# Side-chain replacements in an antibody Fv modelled against desulfoferrodoxin

The target is a bacterial desulfoferrodoxin: MEFYKCLKCGNFVIFLTKKSCCTPVCCGEEMTKIIPGTTDAAKEKHVPEVKVDGNKVCVQVGAVAHPMLDAHYIEFVILETKSGYQKRDLKPGDEPKAEFILAPGDEPVAVYENCNLHGLWKTEL

The starting antibody Fv is: VH: EVQLVESGGGLVQPGGSLRLSCAASGFTSSVYLMHWVRQAPGKGLEWVAYIDTYDDETSYADSVKGRFTISADTSKNTAYLQMNSLRAEDTAVYYCAREGSIGGELKSYWGQGTLVTVSS VL: DIQMTQSPSSLSASVGDRVTITCRASQSVYSTFAWYQQKPGKAPKLLIYSTDNLYSGVPSRFSGSRSGTDFTLTISSLQPEDFATYYCQQFDISLLLFTFGQGTKVEIK

A model of the two together, with the target as the first chain:
Amino acid sequence: MEFYKCLKCGNFVIFLTKKSCCTPVCCGEEMTKIIPGTTDAAKEKHVPEVKVDGNKVCVQVGAVAHPMLDAHYIEFVILETKSGYQKRDLKPGDEPKAEFILAPGDEPVAVYENCNLHGLWKTEL
Amino acid sequence: EVQLVESGGGLVQPGGSLRLSCAASGFTSSVYLMHWVRQAPGKGLEWVAYIDTYDDETSYADSVKGRFTISADTSKNTAYLQMNSLRAEDTAVYYCAREGSIGGELKSYWGQGTLVTVSS
Amino acid sequence: DIQMTQSPSSLSASVGDRVTITCRASQSVYSTFAWYQQKPGKAPKLLIYSTDNLYSGVPSRFSGSRSGTDFTLTISSLQPEDFATYYCQQFDISLLLFTFGQGTKVEIK
């Protein structure tokens, strides 16, 4: 999955189909492609901890549970699979956790989470 | 019972220094955001600084940057504001405010404030 | 630029009236918004966080909304205990800065 963000307003997008040659424009400028794990935050605090048990995928962000405060929280968790993806929105006050159920015959590929301050993080599966 | 109590306010001359303390009681988490917010007499609220105890990140309002330092000692459940090179415009009631997640809910607590007066 | 323009600076209304207070960000920014209530001689109290989430224990007559760069606090039916000054607060996620609006004093007539 490829993620793009407007650094002015915080619009955050993925392409539902394969990306063409064009980069989206938001707030008068090209959106920034977001590469997971490129901020200076500690990996053990942001890299998703993932447990797969049968068809159930359980996620906590991260090995040390991330705060869920109005100014500092995990905005979403995404499970990428062989056949698609699932997204769980989180808000301040929630636990920094998500659960997913795989369709029969589907396989987990990666888990992403986005911290509002420290950006996008990924665990390969 | 959850409480925040500020201390260390008082009268000081311009160019002087003060250290404010914010003692917290009744909290069980060491992961929180602590703010200092001030209010000059008859004026509105002005945010001063925060510290995020999760990663020790700090941020300061432009009006105090380079003069004030926020810190926290999570083992003592206390936050501090070191105020240096004080000016008359720093005269205000200083509140500490704490934001944390408790039981799956966002919680916001404020102290009652401590007065700092900067006058020659 | 981290200035919030809050309007009106004061208003008078009757018990039962619908009251609307607006904060305008100078441009579209990646931020979160909160609303606070303050009574004379007291510390502020959180009313609304993340634009439209009601803080625990706050009466349901309070609500928050957004339209573009305009952020609105609404009191659907003003009560006698709602005499206070109200502040919006923005957190700019890119700059890591909090900013309060100038405040709105609500008086009941």
């Amino acid at each position: 999955m490829e993620f793009y963000k407007c650094l002015k307003c915080g619009n955050f997008v993925i392409f539902l189909t394969k990306k063409s040659c064009c980069t989206p424009v938001c707030c008068g400028e090209e959106m920034t492609k977001i590469i997971p794990g490129t901020t200076d935050a500690a990996k053990e605090k942001h890299v998703p901890e993932v447990k797969v048990d049968g068809n159930k995928v359980c996620v906590q962000v991260g090995a040390v549970a991330h705060p869920m405060l109005d100014a500092h929280y995990i905005e979403f968790v995404i499970l990428e699979t062989k056949s698609g993806y699932q997204k769980r929105d989180l808000k301040p006050g929630d636990e920094p956790k998500a659960e997913f159920i795989l369709a029969p015959g589907d396989e987990p590929v990666a888990v992403y989470e986005n911290c509002n301050l420290h950006g996008l993080w990924k665990t390969e599966l | 019972e959850v409480q925040l109590v500020e201390s260390g306010g008082g009268l000081v001359q311009p160019g002087g220094s003060l250290r404010l303390s914010c003692a917290a009681s009744g909290f069980t988490s060491s992961v929180y955001l602590m703010h200092w917010v001030r209010q000059a007499p008859g004026k509105g609220l002005e945010w001063v600084a925060y510290i995020d105890t999760y990663d020790d990140e700090t941020s300061y309002a432009d009006s105090v940057k380079g003069r004030f330092t926020i810190s926290a000692d999570t083992s003592k459940n206390t936050a501090y504001l070191q105020m240096n090179s004080l000016r008359a415009e720093d005269t205000a009631v200083y509140y500490c405010a704490r934001e944390g997640s408790i039981g799956g809910e966002l919680k916001s607590y404020w102290g009652q404030g401590t007065l700092v007066t900067v006058s020659s | 630029d981290i200035q919030m323009t809050q309007s009106p600076s004061s208003l008078s209304a009757s018990v039962g009236d619908r009251v609307t207070i607006t904060c305008r960000a100078s441009q579209s920014v990646y931020s979160t918004f909160a609303w606070y209530q303050q009574k004379p001689g007291k510390a502020p109290k959180l009313l609304i966080y993340s634009t439209d989430n009601l803080y625990s224990g706050v009466p349901s007559r309070f609500s928050g909304s957004r339209s573009g760069t305009d952020f609105t606090l609404t009191i659907s039916s003003l009560q006698p205990e709602d005499f206070a000054t109200y502040y919006c607060q923005q957190f700019d996620i890119s700059l890591l800065l909090f900013t309060f609006g100038q405040g709105t004093k609500v008086e009941i007539k």

The site consists mostly of target loops: K43–H46, V64–H72, P92–E95 and N116–H118, with a patch around C9. Initially, heavy-chain Y54 lies against target K45 and A65–P67, while light-chain S50 hydrogen-bonds to target D70 and light-chain F91 and F98 cover target A71.

All structures here are models, and every verdict on binding is a prediction computed from them. Residues are numbered sequentially along each chain, without an antibody numbering scheme. Each mutant is compared with the parent, the best design up to that point.

## Heavy-chain Y32→F, Y54→V, G104→Y and light-chain T32→H

This mutant is predicted to be strongly deleterious, and it cannot be placed reliably on the target. Three of the replaced residues make only marginal contact, but heavy-chain Y54 hydrogen-bonds to the backbone of target K45 and V64. Valine lacks its ring and hydroxyl, a plausible but unisolated cause.

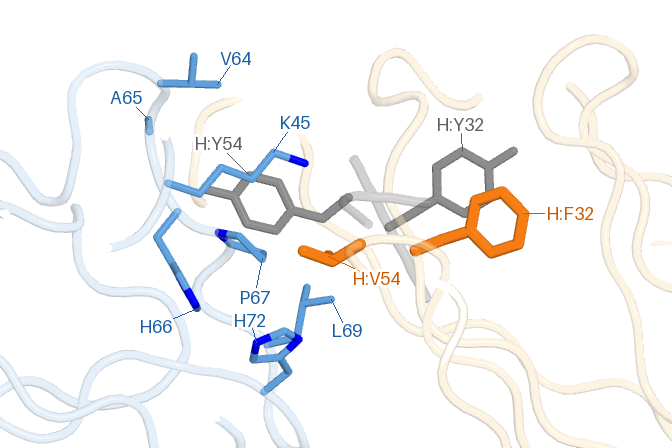
Heavy-chain Y54→V and Y32→F near target K45, V64–P67 and L69, with old side chains gray, new ones orange and target residues blue. Throughout, dashed lines are the polar contacts of just the one model drawn; some don't hold up in repeat predictions, and the text doesn't count them.

## Light-chain N53→T and S94→D

The pair is predicted to be neutral, so the parent stays. Both positions are peripheral: light-chain T53 gives up a glancing contact with target K91, and light-chain D94 only grazes target L7, as serine did.

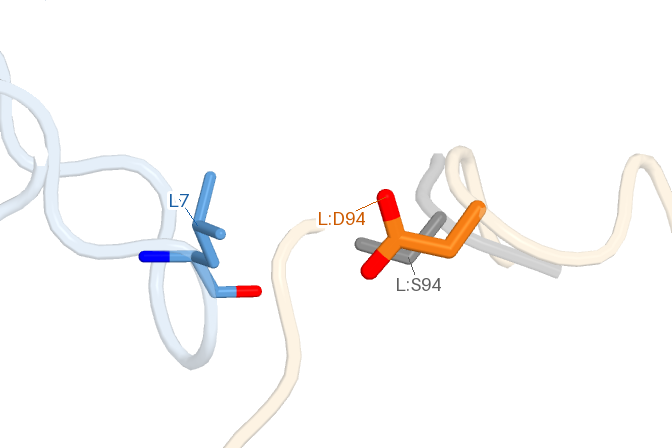
Light-chain S94→D beside target L7.

## Heavy-chain M34→S and light-chain N53→T

Together these replacements are predicted to be beneficial, and both are carried forward. Neither new residue contacts the target consistently, so the contacts offer no explanation. Since N53→T also appears in the preceding neutral mutant, an indirect effect of heavy-chain S34 is possible.

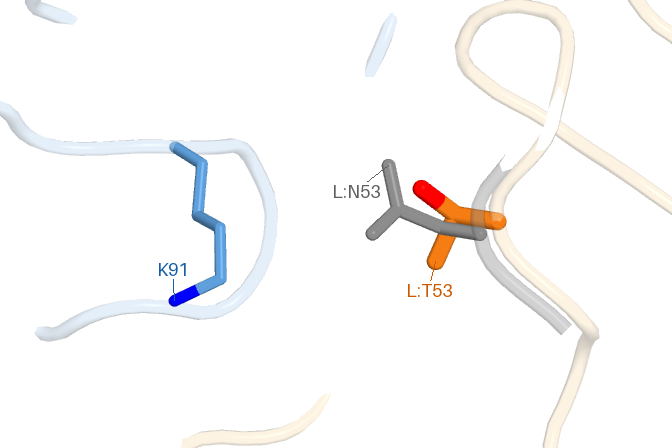
Light-chain N53→T near target K91.

## Heavy-chain L33→Y, G104→S and light-chain S28→N, S50→T

This combination is predicted to be deleterious and is discarded. Heavy-chain Y33 gains packing against target L69, A71 and H72, heavy-chain S104 hydrogen-bonds to target E95, and light-chain N28 stays marginal. However, light-chain T50 loses serine's hydrogen bonds to target D70, perhaps because its extra methyl group fits poorly. That loss may outweigh the gains.

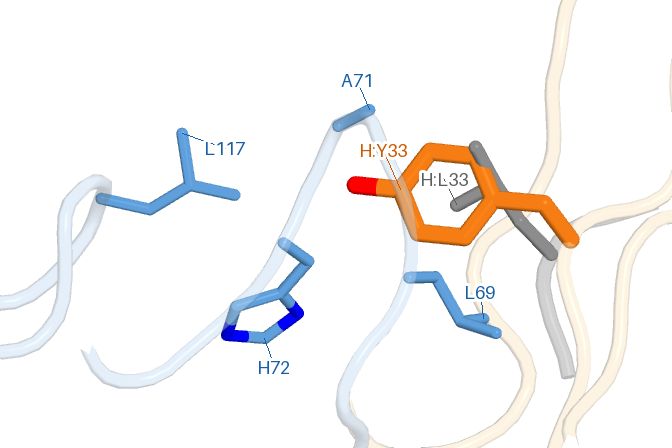
Heavy-chain L33→Y with target L69, A71, H72 and L117.

## Heavy-chain E57→K and light-chain Y30→I

The predicted effect is neutral, leaving the parent unchanged. Heavy-chain K57 loses the hydrogen bond to target H118. Light-chain I30 retains target C9 and G10 but loses packing on K5 and a backbone bond to K8. These contacts may be dispensable, or offset by new packing elsewhere on target D70 and N116.

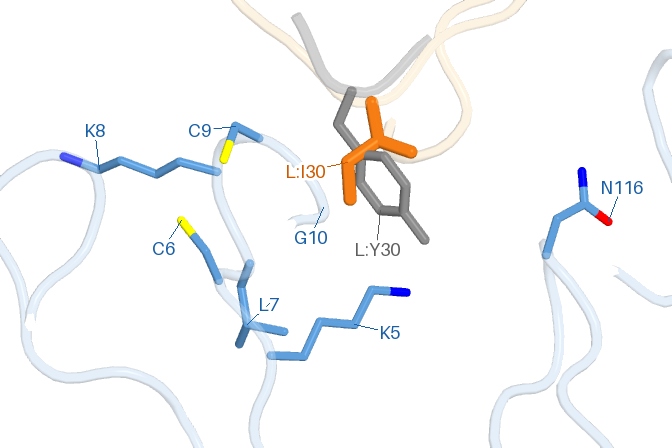
Light-chain Y30→I beside target K5–G10.

## Heavy-chain G100→L and L106→Y

This mutant is predicted to be beneficial and becomes the parent. Heavy-chain L100, like glycine, merely brushes target L69. Heavy-chain Y106 keeps leucine's packing on target L69, extends it to P92 and G93, and hydrogen-bonds to the D70 backbone. A hydroxyl-bearing ring appears well suited to bridging these two loops, although the replacements are not tested separately.

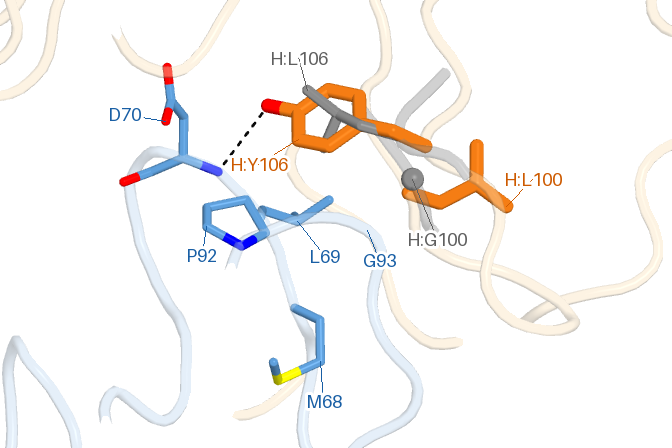
Heavy-chain L106→Y and G100→L with target M68–D70, P92 and G93.

## Light-chain Y30→R, Y49→N, S94→P and L96→R

The four replacements are predicted to be beneficial, and all are retained. Light-chain N49, in the framework, trades packing on target P92 for a hydrogen bond to D70. Light-chain R96 still packs against target L117 and adds a bond to its backbone. These polar gains may compensate for light-chain R30, which sheds several of tyrosine's contacts and brings positive charge near target K5. Light-chain P94 makes no lasting contact.

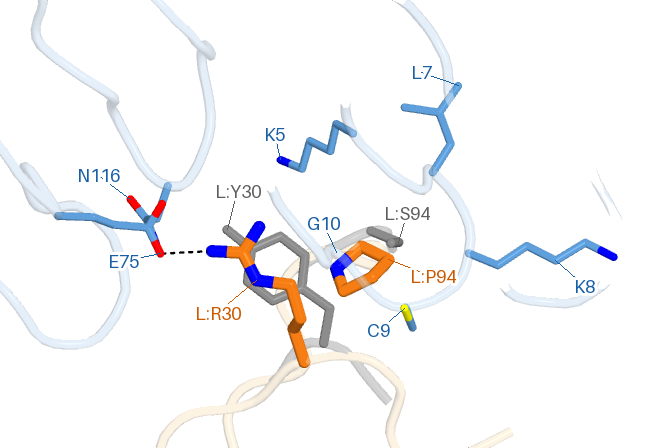
Light-chain Y30→R and S94→P near target K5, L7–G10 and E75.

## Heavy-chain G103→S, E105→F, Y106→L and light-chain R96→N

A strongly deleterious effect is predicted, and the parent stands. Heavy-chain L106 keeps target P92 and G93 but releases L69 and D70, while the shorter light-chain N96 loses the bond to target L117. Heavy-chain F105 gains a backbone bond to target G93, apparently too little in return, and heavy-chain S103 makes no stable contact.

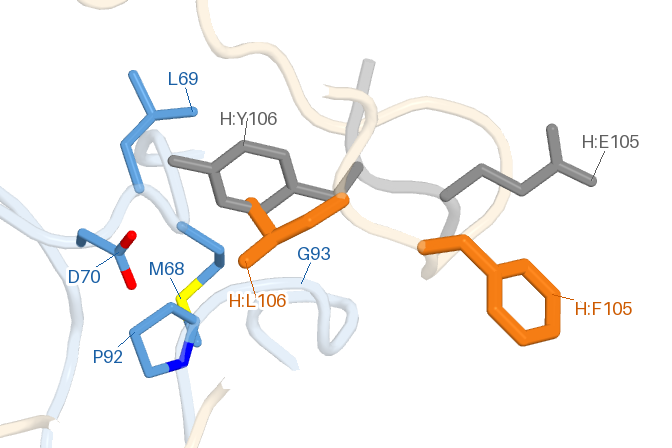
Heavy-chain Y106→L and E105→F with target M68–D70, P92 and G93.

## Heavy-chain T53→K, S101→L, Y106→K and light-chain V29→Q

This set is predicted to be strongly deleterious and is dropped. Heavy-chain K106 forms a salt bridge with target D70 but forfeits tyrosine's broad packing. Heavy-chain K53 loses a backbone bond to target K43, and light-chain Q29 loosens contact with target C9. Heavy-chain L101 rests on target M68, as serine did. Any of the losses could contribute.

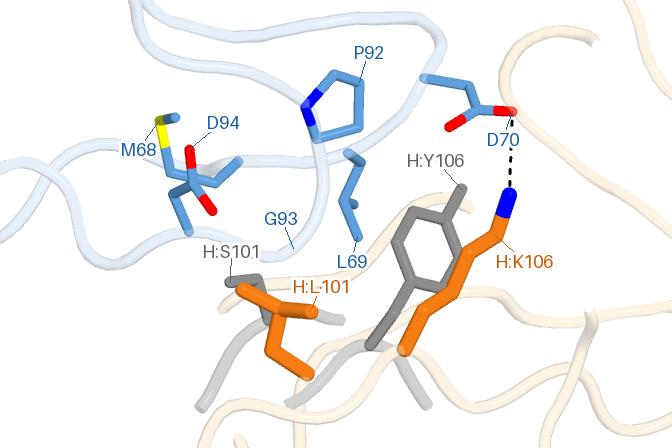
Heavy-chain Y106→K and S101→L near target M68–D70 and P92–D94.

## Heavy-chain Y106→R and light-chain F98→L

The pair is predicted to be strongly deleterious, so neither is kept. Heavy-chain R106, like lysine, exchanges the ring's contacts for a salt bridge with target D70, and light-chain L98 no longer covers target A71. Charge pairing seems a poor substitute for aromatic packing here.

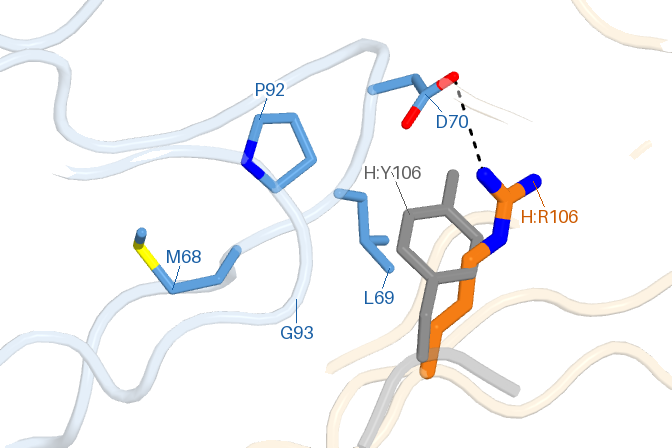
Heavy-chain Y106→R with target M68–D70, P92 and G93.

## Heavy-chain S101→A and light-chain I93→N

These replacements are predicted to be deleterious and are set aside. Locally both add contacts: heavy-chain A101 keeps target M68 and gains G93, while the formerly marginal light-chain position 93 now hydrogen-bonds to target N116. Elsewhere, heavy-chain Y54 loses its bonds to the target K45 and V64 backbone, suggesting a costly shift in the pose.

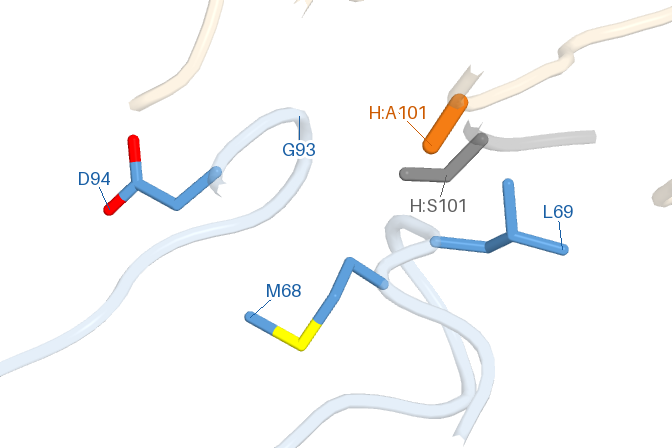
Heavy-chain S101→A beside target M68, L69, G93 and D94.

## Heavy-chain D52→A, D55→S, L100→I and light-chain Y49N position N49→M

The prediction is strongly deleterious, and the parent remains. Hydrogen bonds disappear between heavy-chain D52 and target H72, heavy-chain D55 and target H118, and light-chain N49 and target D70. Heavy-chain I100 stays marginal. Relieving the like-charge proximity of heavy-chain D55 to target E44 apparently cannot repay these losses.

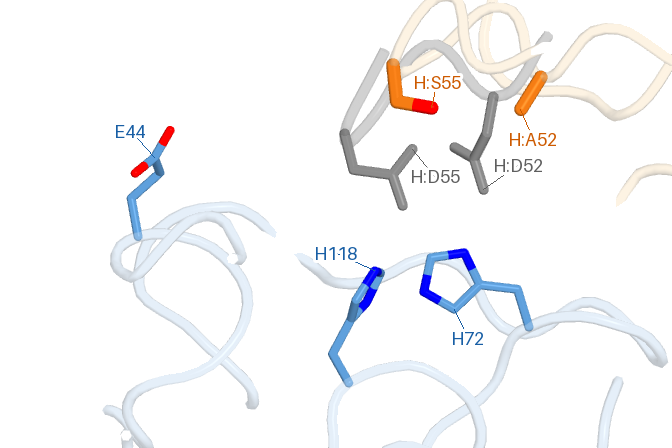
Heavy-chain D55→S and D52→A with target E44, H72 and H118.

## Heavy-chain D55→Y and light-chain F91→M

This mutant is predicted to be strongly deleterious and is not retained. Heavy-chain Y55 still packs against target H118 but hydrogen-bonds to H46 instead. Light-chain M91 packs on target D70 in place of A71, and light-chain R96 loses its bond to target L117. Either replacement could be responsible.

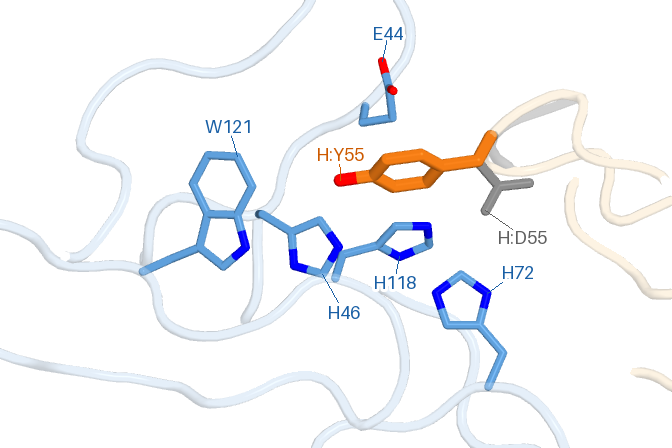
Heavy-chain D55→Y among target E44, H46, H72, H118 and W121.

## Heavy-chain T53→R, E57→D and light-chain S50→R, R96→G

The combination is predicted to be strongly deleterious and yields no trustworthy model of the complex. In the parent, these residues hydrogen-bond to target K43, H118, D70 and L117, respectively. Disturbing all four may be too much, but the individual effects are unknown.

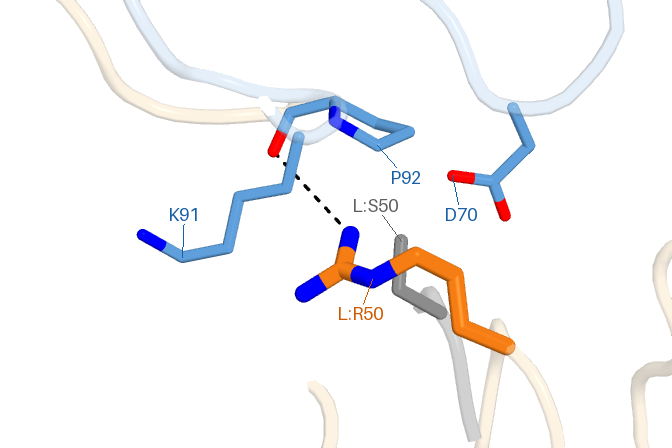
Light-chain S50→R near target D70, K91 and P92.

## The resulting design and its interface

The best design carries heavy-chain M34→S, G100→L and L106→Y with light-chain Y30→R, Y49→N, N53→T, S94→P and L96→R. It is confidently modelled and predicted to bind far better than the starting Fv.

Its sequence is: VH: EVQLVESGGGLVQPGGSLRLSCAASGFTSSVYLSHWVRQAPGKGLEWVAYIDTYDDETSYADSVKGRFTISADTSKNTAYLQMNSLRAEDTAVYYCARELSIGGEYKSYWGQGTLVTVSS VL: DIQMTQSPSSLSASVGDRVTITCRASQSVRSTFAWYQQKPGKAPKLLINSTDTLYSGVPSRFSGSRSGTDFTLTISSLQPEDFATYYCQQFDIPLRLFTFGQGTKVEIK

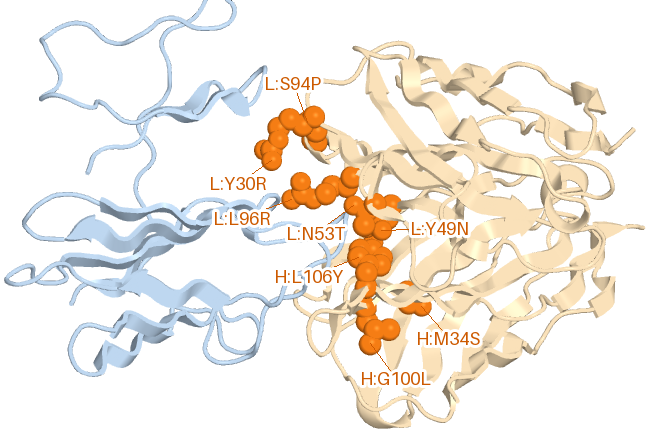
The final complex, with the target pale blue, the binder pale orange and side chains that differ from the start as orange spheres.

The predictions, all drawn from combined replacements, favor aromatic packing: tyrosine at heavy-chain 54 against target E44, K45 and V64–P67, tyrosine at heavy-chain 106 between target L69 and P92, and phenylalanines at light-chain 91 and 98 over target A71. They also favor small hydrogen-bonding residues at light-chain 49 and 50 for target D70, aspartates at heavy-chain 52 and 55 for target H72 and H118, and a long donor such as arginine at light-chain 96 for the target L117 backbone. Light-chain 30 appears more tolerant. The models argue against trading the heavy-chain Y106 ring for a salt bridge, enlarging light-chain S50, or adding peripheral contacts at the expense of heavy-chain Y54's hydrogen bonds.